Interviewer: A loop arginine, set between aspartates and a hydrophobic patch, marks this site on the UPF0301 protein DES40_2063 from Robiginitomaculaceae.

The target sequence is: MTIRPPNTKTQTAYFSGRFLLATPAMGDPRFSDALIYICSHDASGAMGIIINKSKSGLHLSDLLDQIGVEGDIRVADTPVLNGGPVDIDRGFVLHSADYFKDDTSLKLSDTLTLTSTKDILQALVEEEAPKKAMLAIGYSGWGPKQLETEIADNAWLVVDVDEGIIFNADLDMKKNQALKALGVSPEALSFIGGRA

The starting nanobody, numbered sequentially along its chain, is: ELQLVESGGGLVQAGGSLTVSCAASGFILSIYDVGWSRQAPGKERELVAAILLINRIKYADTVKGRFTISRDNAKNTLYLQMNSLKPEDTAMYYCAKISTTFFGVSYYWGQGTQVTVSG

Modelled complex:
């Protein structure tokens, strides 16, 4: 089997909007097997959300009940994500662009929006609900040049998958989708990480 | 462990400029919401500038166009450049780490640095 890492040389120096898959060279166990969507990356650092790890087995409806939001959810009752180890009480909703609030929502792409204020929680049980939503608690953060260094050290592979993978409720299958997109078996991934 | 230490305050004439700075330790400044608040005598503390996640910068209306928030990530230091200062800008200026939940926003403050604008 021939292993081929993604062609990162045709990209800019930053990875906003891209997906990263942790390799065995990623030494931090909090990111073991993590698939991360990079929300922002520039000279100041990066911010991302792990999209394939559950927060304590919670589902969206469980979290809404705990917060005290009344009503039935109007979106799929997806798992709550463990988005990463930074700011572990902070919540984020990655959602379709059909919900947007000028002061609080951040457009990540033409089809993907991030909202982190409580208005979206109420919206999830109302007619204005976005068609798709995935809630994360905590996020992943990198200081200046840190992500670039980790990629150069083969801790991450850039993965070209459809953005819709974010909304797949089967979290365990997301890693398999990423591996398929790379054309890489789990054994081959170990060889990439080990050569460093 | 977490510390925010402000400096650079002082006395300045109206129309003048001043930069205050905040050295952060115990956390990486660039991966959190951070900002500057001020408290004038007899007034409530107000957030005047913030750098929020994904590089969103916000200013209070009273300082827009005059104040600039920035950071030096190598030094883990936050700055507030204050231009065209007015006597109304006289206040204790506090650096803040901003913590947000779905239930509200809370702040971790430094000790503050006094800015006094005369004339």
């Amino acid at each position: 089997m021939t292993i081929r890492p993604p062609n990162t040389k045709t990209q800019t120096a930053y990875f906003s909007g891209r997906f990263l898959l942790a390799t065995p060279a990623m030494g931090d166990p909090r990111f073991s097997d993590a698939l991360i969507y990079i929300c922002s990356h520039d000279a100041s650092g990066a911010m991302g959300i792990i999209i394939n790890k559950s927060k304590s087995g919670l589902h969206l409806s469980d979290l809404l009940d705990q917060i005290g939001v009344e009503g039935d959810i109007r979106v799929a009752d997806t798992p709550v994500l463990n988005g990463g180890p930074v700011d572990i009480d902070r919540g984020f909703v990655l959602h379709s662009a059909d919900y947007f609030k000028d002061d609080t929502s951040l457009k990540l792409s033409d089809t993907l929006t991030l909202t982190s204020t409580k208005d979206i929680l109420q919206a999830l049980v109302e007619e204005e609900a976005p068609k798709k939503a995935m809630l994360a608690i905590g996020y992943s953060g990198w200081g200046p040049k840190q992500l670039e260094t980790e990629i150069a050290d083969n801790a991450w592979l850039v993965v070209d998958v459809d953005e819709g993978i974010i909304f797949n409720a089967d979290l365990d299958m997301k890693k398999n989708q990423a591996l398929k997109a790379l054309g890489v078996s789990p054994e081959a991934l170990s060889f990439i990480g080990g050569r460093a | 462990e977490l510390q925010l230490v402000e400096s650079g305050g002082g006395l300045v004439q109206a129309g003048g400029s001043l930069t205050v700075s905040c050295a952060a330790s115990g956390f990486i400044l660039s991966i959190y919401d951070v900002g500057w608040s001020r408290q004038a005598p007899g007034k409530e503390r107000e957030l005047v500038a913030a750098i929020l996640l994904i590089n969103r910068i916000k200013y209070a209306d009273t300082v827009k166009g005059r104040f600039t928030i920035s950071r030096d990530n190598a030094k883990n230091t936050l700055y507030l450049q204050m231009n065209s200062l007015k006597p109304e800008d006289t206040a204790m200026y506090y650096c803040a780490k901003i913590s947000t939940t779905f239930f509200g926003v809370s702040y971790y403050w430094g000790q503050g640095t006094q800015v006094t604008v005369s004339g």

What do the comparisons rest on?

Designer: Structures and effects alike are computed, not measured, with each effect reflecting how a model rates the predicted interface.

Interviewer: What happens with I28S in CDR1 and I54D in CDR2?

Designer: The pair is predicted to weaken binding greatly. The binder's Ile28 rests on target Gly143, a contact serine loses. Its Ile54 lies against target Ser40 and Leu106, while aspartate keeps only Leu106. A charge beside leucine is probably costly, though either mutation could be responsible.

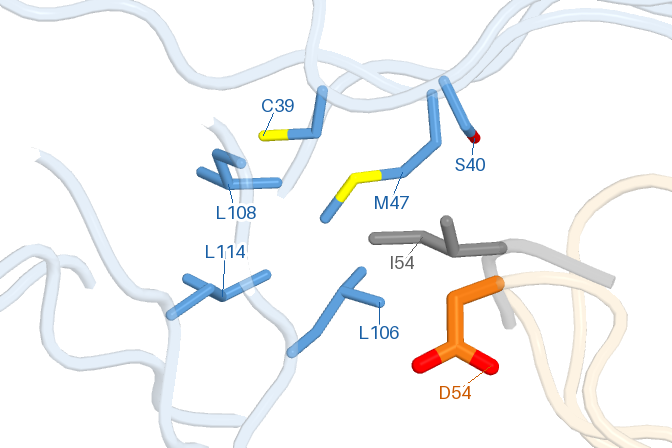
I54D is shown near target Ser40 and Leu106, with the old side chain gray, the new one orange and target residues blue. In every panel, a dashed line is a polar contact in that particular model; the discussion ignores those that don't recur across predictions.

Interviewer: And S30T in CDR1 with F102T in CDR3?

Designer: The predicted effect is strongly negative. Originally, Ser30 hydrogen-bonds to the backbone of target Ser44, and Phe102 nestles among target Gly91, Thr117, Leu121 and Leu135. The mutant cannot be placed reliably, but threonine may be too small for that largely hydrophobic pocket.

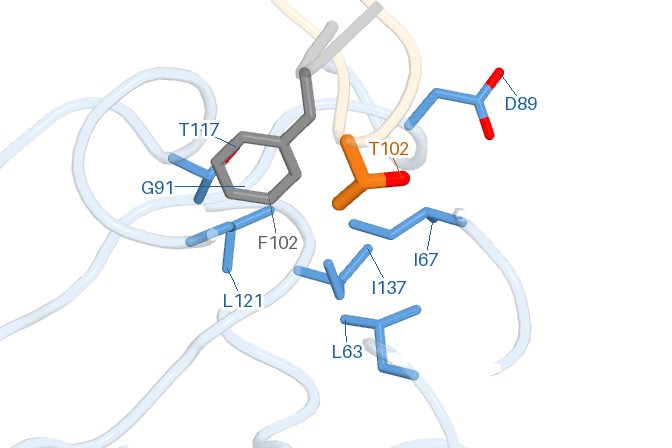
F102T is shown with target Gly91, Thr117 and Leu121.

Interviewer: What about Y32I in CDR1 with F102Y?

Designer: This is predicted to be very damaging, leaving no trustworthy binding geometry. Isoleucine removes the ring that lies on target Val86 and Asp87, while tyrosine adds a hydroxyl to the ring facing the target's leucines. Their costs cannot be separated.

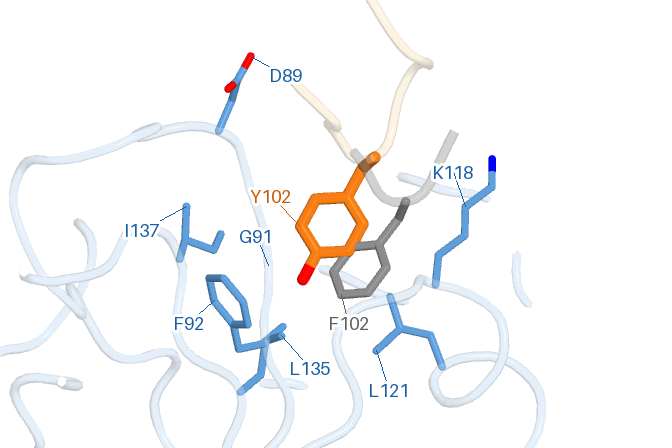
F102Y is shown with target Gly91, Leu121 and Leu135.

Interviewer: How does Y32F fare alone?

Designer: It is predicted to be tolerated, with no real gain. Phenylalanine meets target Val86 and Asp87 as tyrosine does, suggesting the hydroxyl is dispensable. The starting nanobody remains the best design so far.

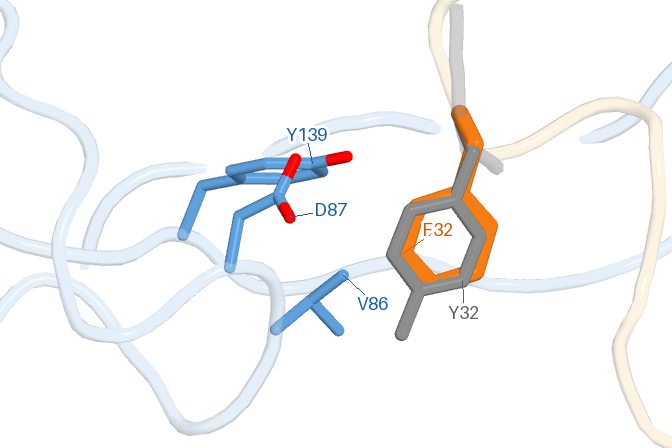
Y32F is shown beside target Val86, Asp87 and Tyr139.

Interviewer: And I54V with S99T in CDR3?

Designer: Predicted binding is essentially unchanged, so neither is kept. Valine, smaller but still hydrophobic, retains target Ser40 and Leu106. Threonine, like serine, only grazes target Asp87.

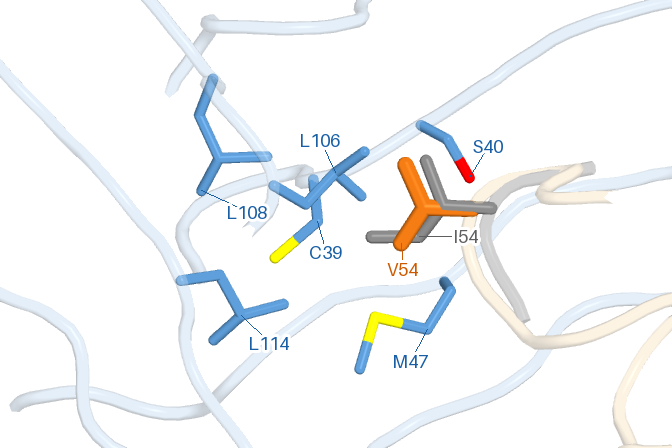
I54V is shown near target Ser40 and Leu106.

Interviewer: What do S30D and F102H do?

Designer: They are predicted to weaken binding sharply. Aspartate puts a charge where serine bonds to the target backbone, and histidine offers the pocket a smaller, more polar ring. Either could hurt, but the modelled complex is too uncertain to show how.

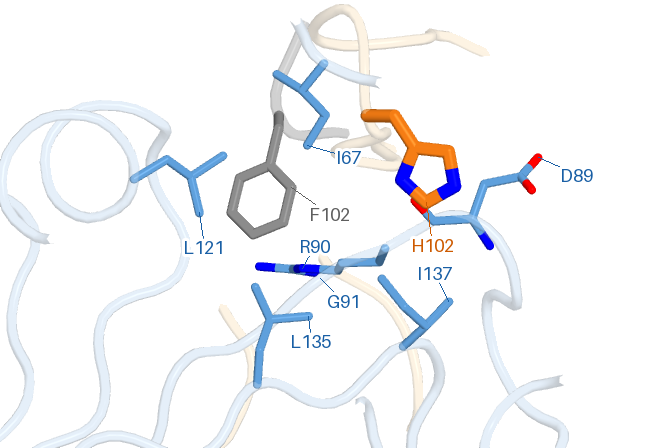
F102H is overlaid on the earlier design's pose, near target Gly91, Leu121 and Leu135.

Interviewer: What about F102L by itself?

Designer: Its predicted effect is negative. Leucine keeps target Gly91 but exchanges Thr117, Leu121 and Leu135 for Leu63 and Ile137. As a lone mutation, it suggests that hydrophobicity is not enough, and that phenylalanine's broad, flat ring fits better.

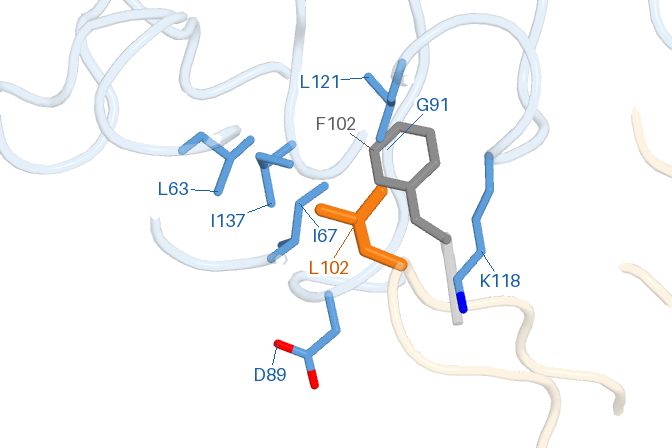
F102L is shown among target Leu63, Gly91, Leu121 and Ile137.

Interviewer: And I31N in CDR1 with L53I in CDR2?

Designer: Together they are predicted to be highly damaging. Asn31 keeps the backbone hydrogen bond to target Tyr139 but loses isoleucine's packing against Val86, Gly141 and Trp142. Ile53 retains target Phe92 and Tyr139 while trading Arg90 for Met47. New hydrogen bonds from the binder's Arg56 and Asn73 to the target backbone apparently cannot make up for the lost packing.

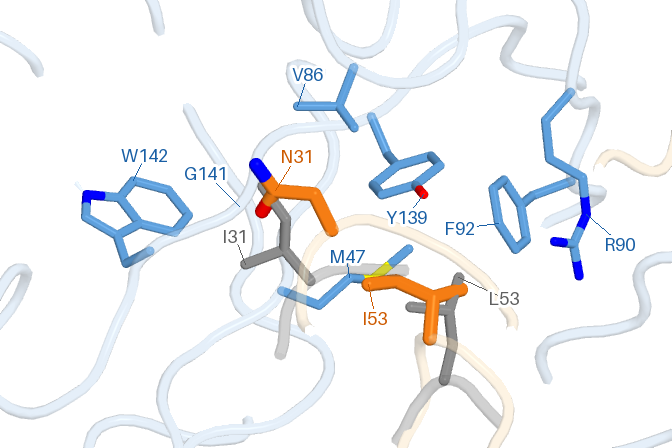
I31N and L53I are shown with target Met47, Val86, Arg90, Tyr139 and Trp142.

Interviewer: What follows from D33Y in CDR1?

Designer: Binding is predicted to weaken drastically, and no dependable pose emerges. The binder's Asp33 forms a salt bridge with target Arg90, the loop arginine. Tyrosine is neutral and much larger, so lost charge pairing, crowding or both could explain this.

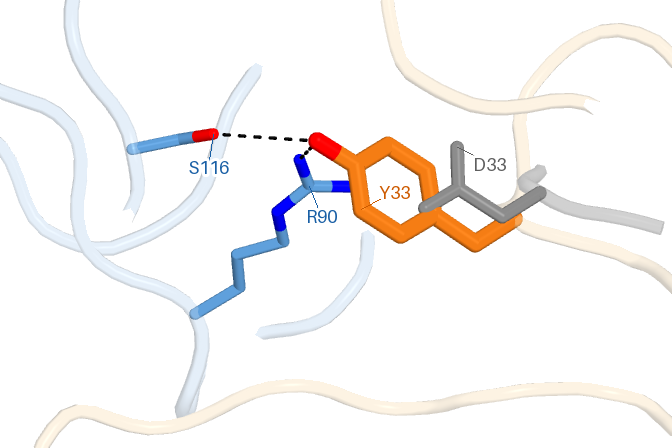
D33Y is shown beside target Arg90 and Ser116.

Interviewer: How about I54M with T100R in CDR3?

Designer: This mutant is predicted to strengthen binding and becomes the best design so far. Methionine keeps target Ser40 and Leu106 and also reaches Cys39, plausibly through its longer, flexible chain. Arg100 presses against target Arg90, which threonine only brushes, although this brings like charges together. Neither mutation can take sole credit, and both carry forward.

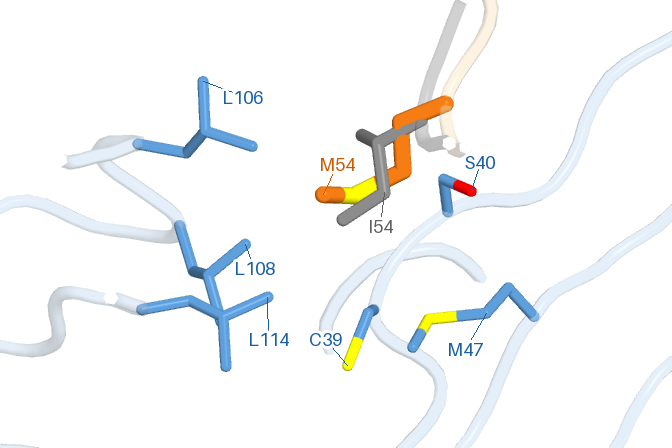
I54M is shown with target Cys39, Ser40 and Leu106.

Interviewer: On that background, what do N55P in CDR2 and T101I in CDR3 do?

Designer: A large negative effect is predicted. In the starting complex, Asn55 hydrogen-bonds to target Asp42 and Thr101 sits against target Asp89. Proline may distort its loop, and isoleucine may suit an acidic neighbour poorly, but the mutant has no credible placement to confirm either idea.

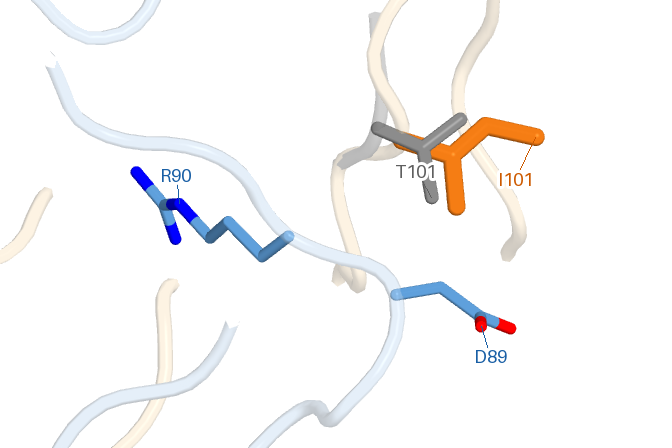
T101I is shown near target Asp89 and Arg90.

Interviewer: And D33L with F102M?

Designer: These are predicted to be severely damaging, with the new contacts unresolved. Leucine cannot form the salt bridge to target Arg90, and methionine replaces the ring lying against target Leu121 and Leu135. Given the single mutants at these positions, both may contribute.

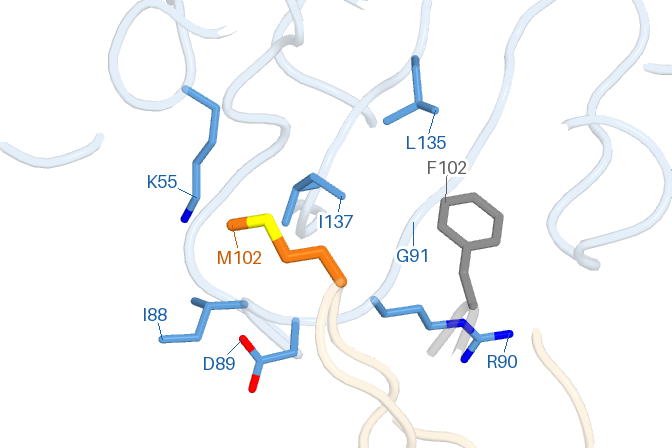
F102M is overlaid on the earlier design's pose, near target Gly91, Leu135 and Ile137.

Interviewer: What about I28N with S99N?

Designer: The predicted effect is positive, and both join the best design so far. Binder position 28 only skims target Gly143, before and after. Ser99 has just a glancing contact with target Asp87, whereas asparagine's longer amide side chain hydrogen-bonds to Asp89. The binder's Phe102 also gains target Ile67. The new bond is a plausible cause, though no mutant isolates it.

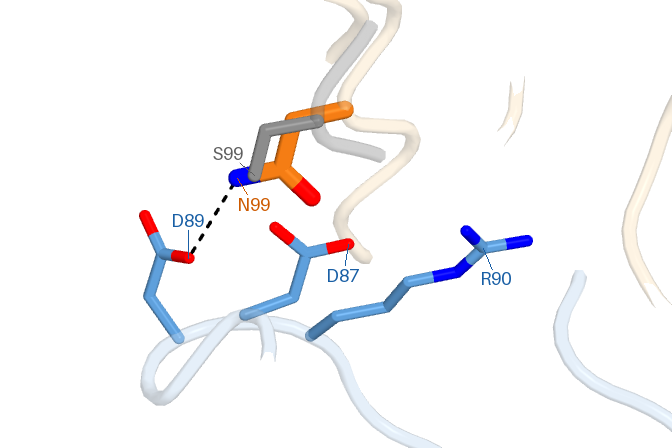
S99N is shown with target Asp87, Asp89 and Arg90.

Interviewer: How do L53A and K97R, at the base of CDR3, compare?

Designer: They are predicted to weaken binding substantially. Leu53 fits against target Arg90, Phe92 and Tyr139, while alanine makes only faint contacts and probably leaves a gap. Arg97 loses lysine's slight touch on target Asp87, and the backbone hydrogen bond from binder Arg100 to target Arg90 also disappears.

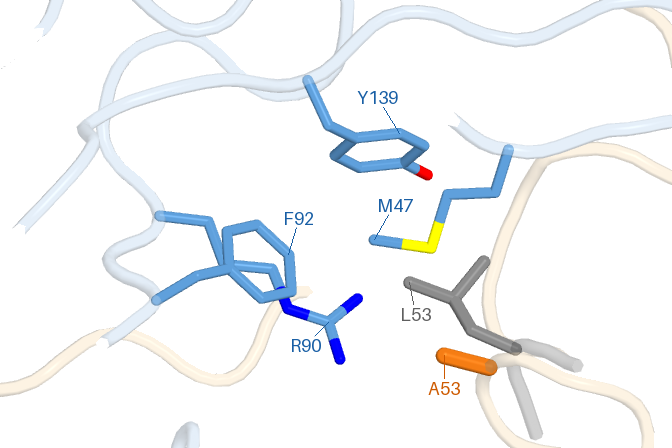
L53A is shown among target Met47, Arg90, Phe92 and Tyr139.

Interviewer: And S30F?

Designer: It is predicted to be advantageous and is kept. In the best design so far, Ser30 merely brushes target Ser44 and the stretch from Trp142 to Pro144. Phenylalanine settles against Ser44 and Pro144, suggesting that its ring covers surface serine cannot. Elsewhere, binder Asn55 gains packing on target Ser44, while Phe102 loses target Ile67.

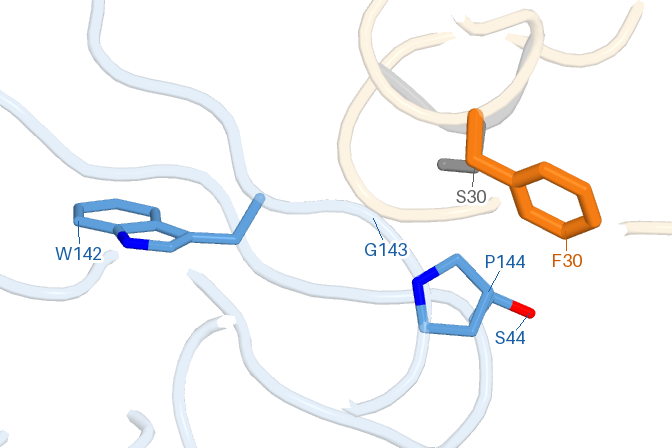
S30F is shown beside target Ser44, Trp142, Gly143 and Pro144.

Interviewer: Which design comes out best overall?

Designer: The one carrying I28N, S30F, I54M, S99N and T100R. It is predicted to bind far better than the start, with a confidently modelled interface.

Its sequence is: ELQLVESGGGLVQAGGSLTVSCAASGFNLFIYDVGWSRQAPGKERELVAAILLMNRIKYADTVKGRFTISRDNAKNTLYLQMNSLKPEDTAMYYCAKINRTFFGVSYYWGQGTQVTVSG

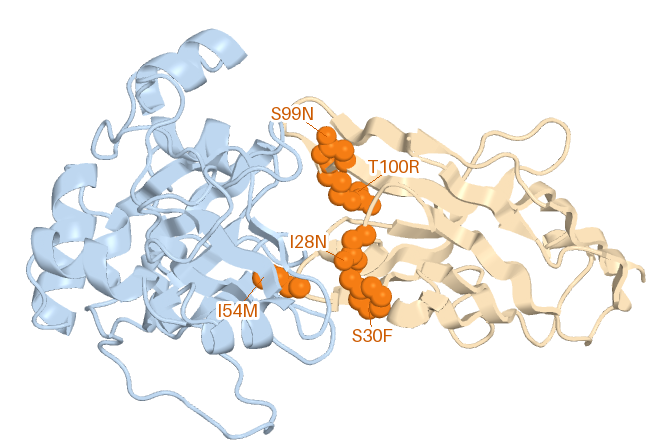
The final complex shows the target in pale blue and the binder in pale orange, with side chains that differ from the start as orange spheres.

Interviewer: What does this target want from a binder?

Designer: The predictions favor hydrophobic packing around a few well-placed polar groups. On the binder, that means aspartate at 33 for target Arg90 and phenylalanine at 102 for the pocket lined by target Leu121 and Leu135. Phenylalanine at 30 covers target Pro144, and either tyrosine or phenylalanine serves at 32.

Paired mutations support the rest less directly: isoleucine at 31 against target Val86 and Trp142, leucine at 53 against Phe92 and Tyr139, methionine at 54 among Cys39, Met47 and nearby leucines, and asparagine at 99 bonding to Asp89.

The predictions argue against removing the charge at 33 or replacing Phe102. More tentatively, they disfavor a polar residue at 31, a tiny one at 53, an acidic one at 54 and proline at 55.